Engineer: The target is a bacterial nucleoid-associated protein, with this sequence: MFDQLKKMAELKKIQDSFKKELITIEKNGVRVVMNGNFEVQEINLNESLSKEVQEKILIQCLNEAKDNIQKTLAKNLMSSGFSF

The starting nanobody is: QVQLVESGGGLVQAGGSLRLACIASGRTSILEGIAWFRQAPGKEREFVAAIWLRIDVPYYGESVKGRFTISRDNAKNTVYLQMNRLKPEDTAVYFCAASTGPFLLLFFDGEMAFWGQGTQVTVSS

Predicted structure:
Amino acid sequence: MFDQLKKMAELKKIQDSFKKELITIEKNGVRVVMNGNFEVQEINLNESLSKEVQEKILIQCLNEAKDNIQKTLAKNLMSSGFSF
Amino acid sequence: QVQLVESGGGLVQAGGSLRLACIASGRTSILEGIAWFRQAPGKEREFVAAIWLRIDVPYYGESVKGRFTISRDNAKNTVYLQMNRLKPEDTAVYFCAASTGPFLLLFFDGEMAFWGQGTQVTVSS
């Protein structure tokens, strides 16, 4: 069994363990919930905003949620003692 | 389609420094990360360093931590590897590679979608 296969399984297990973690981003009444596996769970729109403004804010929320999850995963990896 | 081109390899004496560049072109918006790997003759390719492009966070292999620094220039789609305090053991062909994900698998050569052709680094004693 290759050491790389064991390391891949370990990293996938770490990433999968975040499925139950939720990140919520809200801006101007637009709200996005994303889990630690980068799956969007909920979107709430603010229909008092124009279509173009809602779309812009939604993109911002989705990207920020992804960034926050990525930072958390990277931090956990750095603190875990996992090495190459 | 993404193309990666390495530059900056060469011959240097032990204790010296080199700076490698990896220039990405094409549909670079799909990339999640860029990594450096190296392969010495007769050895398996090994991970050197990577950077997660969205969050600008570096990660280093144990053999290079503290000596090598990975960074990027967003305006030029370029990732650099600054290699300091070089040792003869660092002699290898250095490859840049790019991945479209998954996020935590940037460390494995089998998960890279695009590869450069490599640049030779030779460290003499």

Analyst: All the structures and binding outcomes here are computed, and none has been tested experimentally.

Engineer: Numbering straight along each chain, what does the nanobody replacement M112Y do?

Analyst: It is predicted to impair binding severely. Met112 in CDR3 has no steady target contact, yet the tyrosine mutant has no reliable pose. The contacts don't explain this, though the ring might disturb the loop's shape.

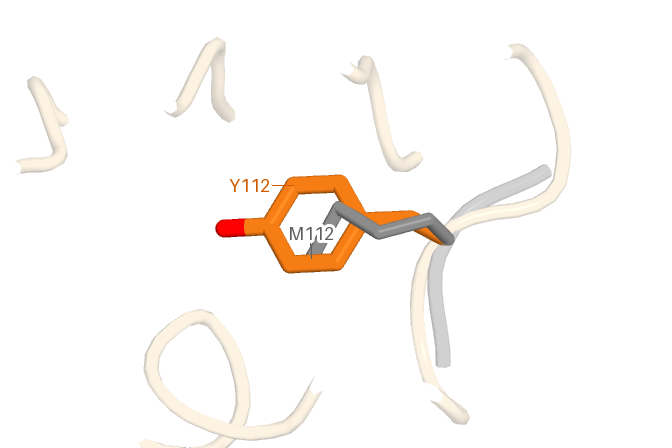
M112Y, with no target residue near enough to draw; close-ups show old side chains in gray, new ones in orange and target residues in blue. Dashes in these pictures mark polar contacts in a single prediction; the discussion ignores those that don't recur across predictions.

Engineer: What about I55V in CDR2?

Analyst: Computed binding goes down. Ile55 rests against the target's helical residues Asp67, Gln70 and Lys71, and the mutant cannot be placed with confidence. Valine is one carbon shorter and may cover that surface less fully.

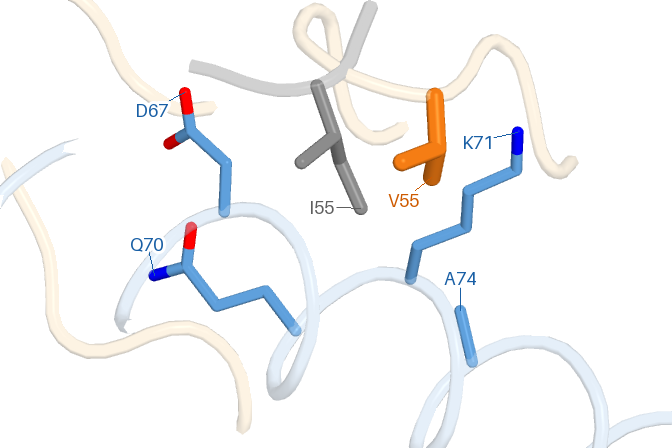
I55V beside target Asp67, Gln70, Lys71 and Ala74.

Engineer: And I55L/F103L/F107L?

Analyst: That is predicted to be very damaging, with no dependable pose. In CDR3, Phe103 touches target Phe38, Gln70 and Leu73, while Phe107 touches target Leu11, Leu77 and Phe84. Leucine keeps all three sites hydrophobic, so shape or size probably matters at one or more.

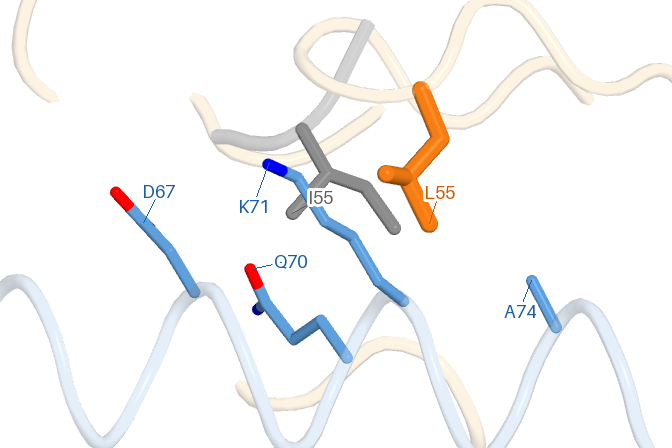
I55L near target Asp67, Gln70 and Lys71.

Engineer: How does Y59E/L104T/F107Q fare?

Analyst: Computed binding drops sharply, and the pose becomes uncertain. In the parent sequence, CDR2's Tyr59 lies against target Leu77 and Met78 and hydrogen-bonds to the target's Phe82 backbone, while CDR3's Leu104 meets target Gln15. Polar replacements at 59 and 107 plausibly suit their greasy surroundings poorly.

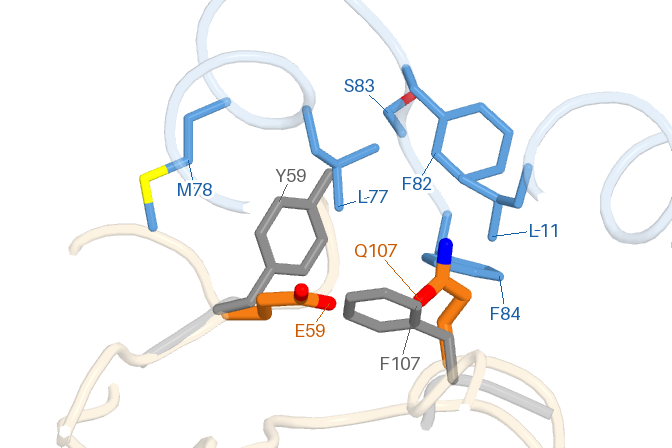
Y59E and F107Q with target Leu11, Leu77, Met78, Phe82 and Phe84.

Engineer: What happens with R54S/I55T/V57I, all in CDR2?

Analyst: The mutant is predicted to destabilize the complex greatly, leaving no trustworthy pose. Serine cannot keep Arg54's salt bridge to target Asp67, threonine is smaller and more polar than Ile55, and Val57 only grazes target Ala74 and Met78. Their effects can't be separated here.

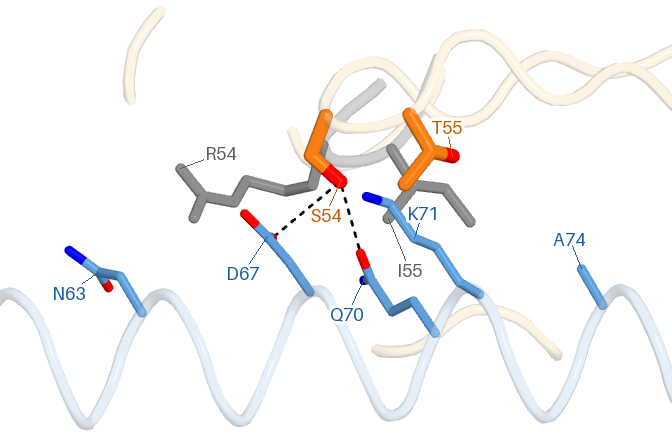
R54S and I55T near target Asn63, Asp67, Gln70 and Lys71.

Engineer: And W52M/L105Q/F107N?

Analyst: Predicted binding is far weaker, with no convincing placement. CDR2's Trp52 sits on target Ala74 and Leu77, and CDR3's Leu105 brushes target Met8. The mutant gives up two aromatic rings and adds two amides, probably a poor trade against these nonpolar residues.

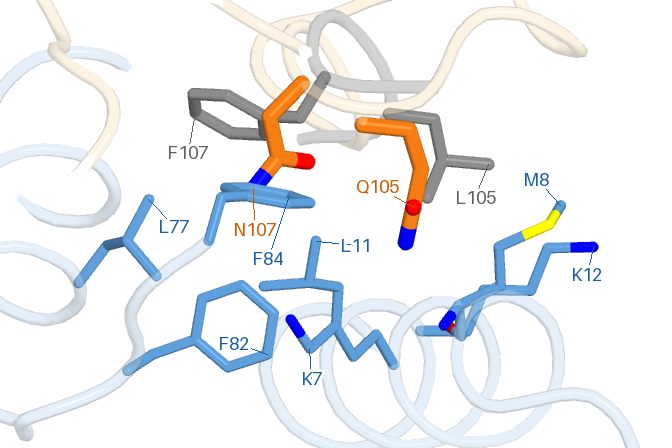
L105Q and F107N with target Met8, Leu11, Leu77 and Phe84.

Engineer: What does R54S do alone?

Analyst: It is predicted to impair binding, and the pose is unreliable. A short, neutral serine cannot pair charges with target Asp67, which suggests that arginine's salt bridge helps hold CDR2 in place.

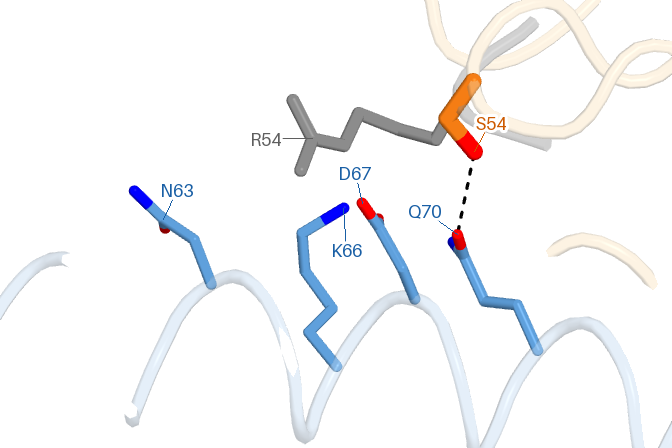
R54S beside target Asn63, Lys66, Asp67 and Gln70.

Engineer: What about F103Y?

Analyst: Computed binding goes down, without a clear pose. Tyrosine adds only a hydroxyl to the ring that meets target Phe38, Gln70 and Leu73. That group may lack room or a hydrogen-bond partner.

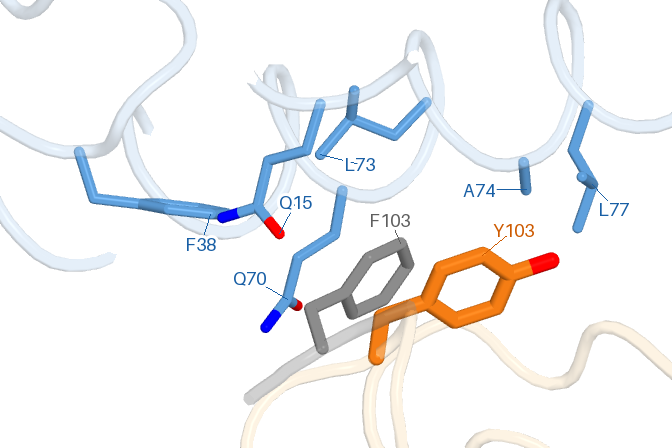
F103Y among target Phe38, Gln70, Leu73 and Leu77.

Engineer: How about D56G/F103K/L105F?

Analyst: Computed binding goes up greatly, and this becomes the parent sequence. The pose shifts. Phe105 now lies against target Leu11, Gln15 and Leu73, where leucine only skimmed Met8. Lys103 trades the old ring's packing for a backbone hydrogen bond with target Gln70. Position 56 in CDR2 has no steady contact before or after.

Elsewhere, the nanobody's Trp52 moves from target Ala74 and Leu77 to Gln70, and its Tyr59 leaves target Met78. Its Glu32 and Arg54 gain packing on target Lys66 and Asp67, respectively. The new ring may take over hydrophobic work from position 103, but no single replacement can be credited.

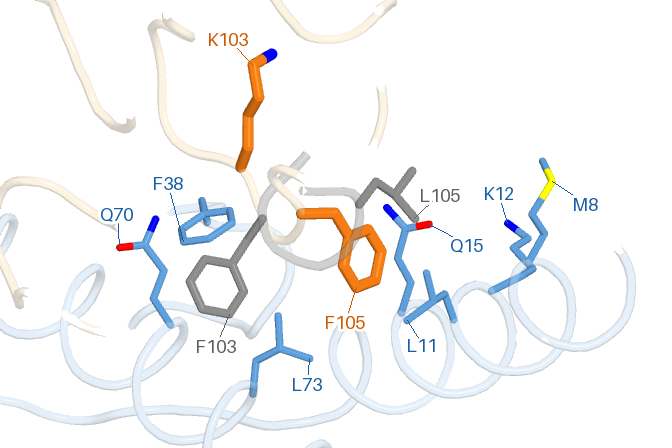
F103K and L105F with target Leu11, Gln15, Phe38, Gln70 and Leu73.

Engineer: From there, what does R54T/P102M/L104N do?

Analyst: It is predicted to be highly damaging, and no firm pose emerges. CDR3's Pro102 fits against target Phe38 and Lys66, and Leu104 now touches target Gln15, Phe18, Phe38 and Leu73. The mutant removes Arg54's salt bridge, proline's rigidity and leucine's hydrophobic side chain, any of which could matter.

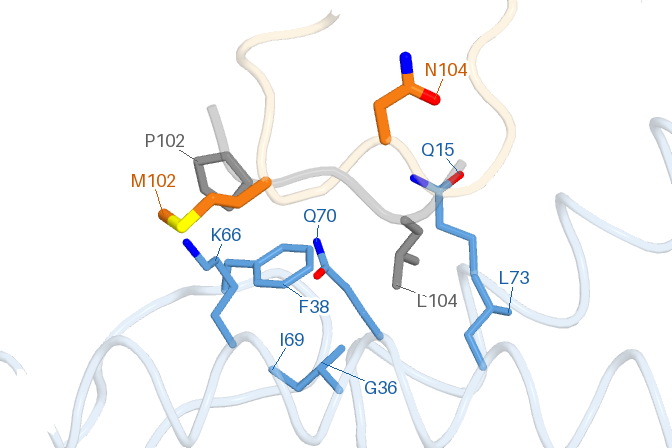
P102M and L104N near target Gln15, Phe38, Lys66 and Leu73.

Engineer: And W52Y/I55V/F105E?

Analyst: Computed binding falls steeply, and the placement is doubtful. Trp52 and Ile55, which both touch target Gln70, become smaller. Glutamate at 105 would also bring a charge up to target Leu11 and Leu73, where it is likely to be poorly accommodated.

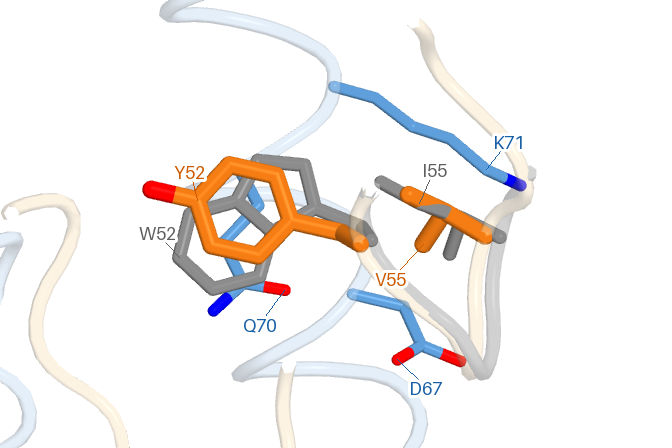
W52Y and I55V beside target Asp67, Gln70 and Lys71.

Engineer: What about P102R/K103Y/L104I?

Analyst: This is predicted to destabilize the complex severely, with no credible pose. Lys103's hydrogen bond with target Gln70 involves backbone, so it may depend on loop shape. Removing the neighboring proline and branching residue 104 closer to the backbone could both alter that shape.

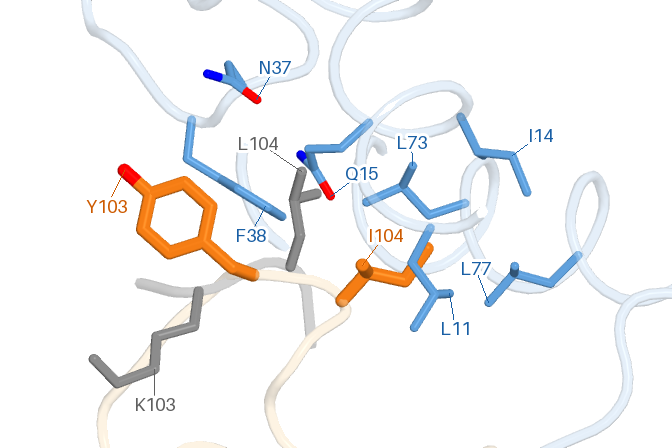
K103Y and L104I with target Leu11, Gln15, Asn37, Phe38 and Leu73.

Engineer: How does W52R/R54M/L104F come out?

Analyst: Predicted binding is much poorer, and the pose is unresolved. Methionine cannot form the salt bridge to target Asp67, arginine replaces the ring on target Gln70, and phenylalanine needs more space than Leu104. Which matters most is unclear.

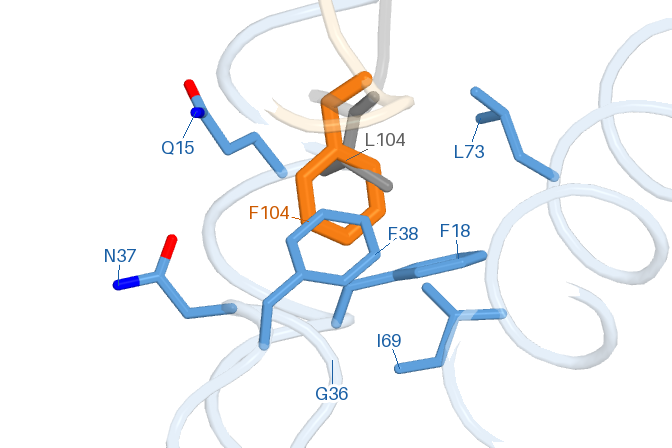
L104F near target Gln15, Phe18, Phe38 and Leu73.

Engineer: And V57M?

Analyst: It is predicted to impair binding. Methionine packs against target Ala74, which valine scarcely reaches, and the nanobody's framework Glu62 gains contact with target Ser83. Those additions don't explain the decline; more contact need not mean a better predicted complex.

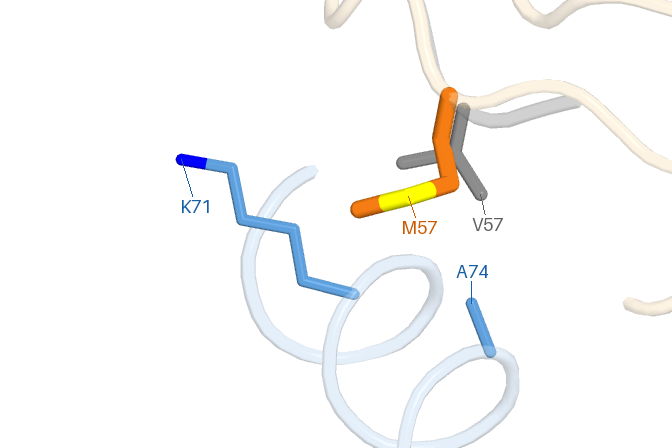
V57M beside target Lys71 and Ala74.

Engineer: What does E32Y/W52Q/F107R do?

Analyst: Computed binding goes down a long way, and the nanobody adopts a different pose. Originally, CDR1's Glu32 forms a salt bridge with target Lys66, Trp52 meets target Gln70, and Phe107 meets target Leu11, Leu77 and Phe84. Now Tyr32 and Gln52 hydrogen-bond around target Thr24 and Leu22, while Arg107 pairs with target Glu21. These polar links apparently cannot make up for the old interface.

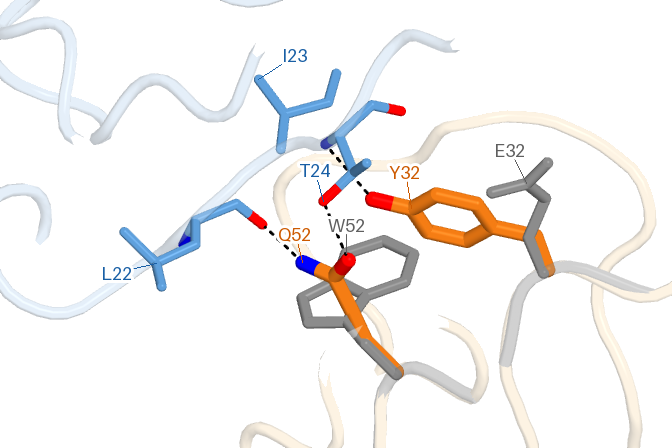
E32Y and W52Q with target Leu22, Ile23 and Thr24.

Engineer: What about G33A in CDR1?

Analyst: It is predicted to improve binding and is carried forward as the parent sequence. Neither glycine nor alanine has a steady target contact, so the effect is probably indirect, perhaps through a stiffer backbone or better loop support.

The nanobody's Pro102 takes over the backbone hydrogen bond with target Gln70 from Lys103, which now hydrogen-bonds to target Asn37 and rests on target Phe38. Leu104 leaves target Gln15, and Arg54 loses its packing on target Asp67 but keeps the salt bridge.

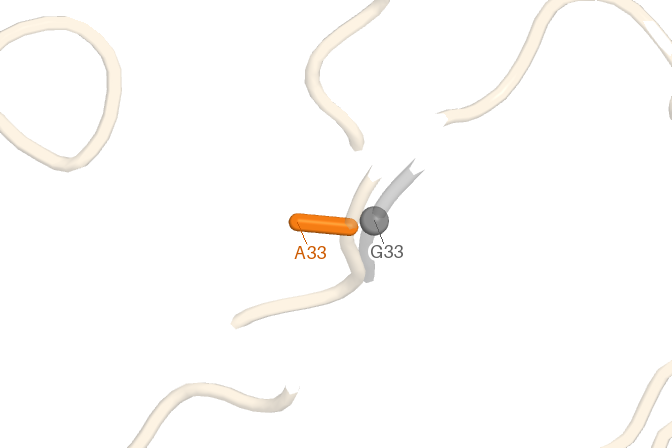
G33A, with no target residue close enough to be shown.

Engineer: And W52L/R54K/P102E?

Analyst: That mutant is predicted to impair binding heavily, and its pose is uncertain. Lysine keeps the charge facing target Asp67, but not arginine's reach or geometry. Leucine offers target Gln70 less surface, and glutamate replaces the proline against target Phe38 and Lys66. Keeping that positive charge is not enough in this combination.

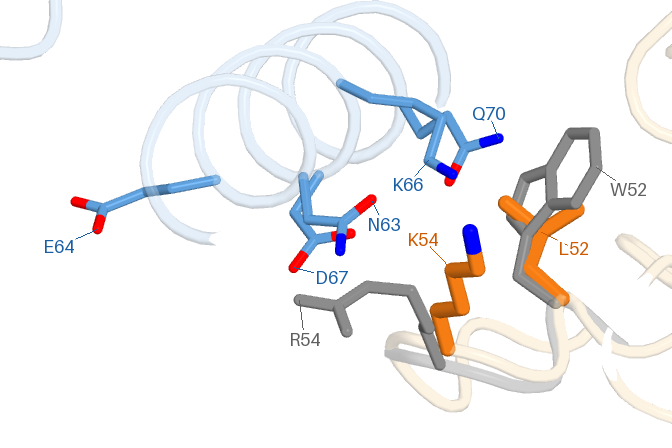
W52L and R54K near target Asn63, Lys66, Asp67 and Gln70.

Engineer: What does L104F do by itself?

Analyst: It is predicted to be very damaging. Leu104 now nestles against target Leu11, Leu73 and Leu77, whereas phenylalanine meets target Ile14, Gln15, Phe18 and Leu73. The nanobody's Phe105 regains target Leu11 and Gln15, and Arg54 packs on target Asp67 again, away from the like charge of Lys66. However, the hydrogen bonds of Pro102 and Lys103 vanish, suggesting that the larger ring pushes CDR3 out of its favored seat.

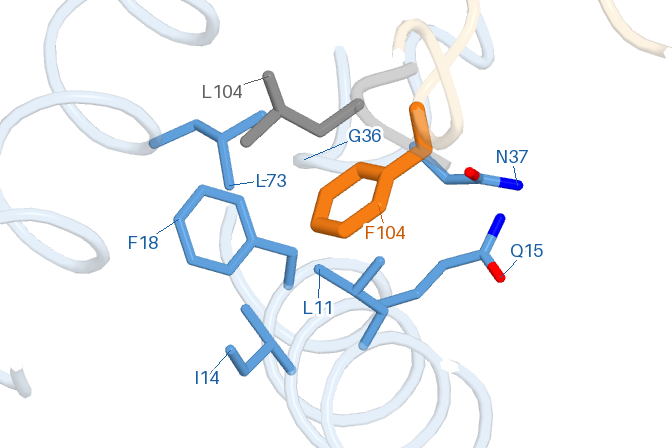
L104F among target Leu11, Ile14, Gln15, Phe18 and Leu73.

Engineer: Which design is best overall?

Analyst: The one carrying G33A/D56G/F103K/L105F, with a confidently modelled interface and far better predicted binding than the start: QVQLVESGGGLVQAGGSLRLACIASGRTSILEAIAWFRQAPGKEREFVAAIWLRIGVPYYGESVKGRFTISRDNAKNTVYLQMNRLKPEDTAVYFCAASTGPKLFLFFDGEMAFWGQGTQVTVSS

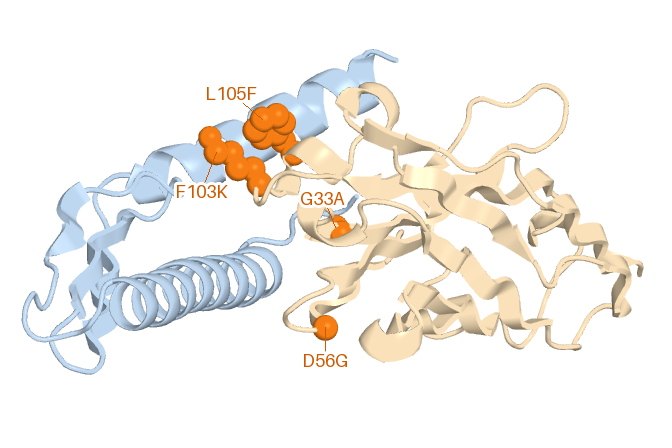
The final complex, with the target in pale blue, the nanobody in pale orange and side chains that differ from the start as orange spheres.

Engineer: So what does this target want from a binder?

Analyst: The predictions favor hydrophobic cover for its nonpolar face. The nanobody's Leu104 meets target Leu11, Leu73 and Leu77, and Phe108 spans target Gln4, Lys7, Met8 and Leu11. Phe47, Tyr59, Phe107 and Phe108 gather around target Phe84. Of these, only position 104 is tested alone, and leucine is preferred to phenylalanine.

Along the target's helix from Asn63 to Lys71, they favor matched charges and close packing: Glu32 for target Lys66, Arg54 for target Asp67, and Trp52 and Ile55 against target Gln70. The nanobody's Pro102 and Lys103 add hydrogen bonds with target Gln70 and Asn37. Alanine is favored at 33 despite making no steady contact, while Gly56, Lys103 and Phe105 are supported only as a set.

The predictions argue against shortening Arg54 or Ile55, enlarging Val57 or Leu104, putting tyrosine at 103 or 112, and combinations that turn the hydrophobic contact residues polar without supplying new nonpolar cover.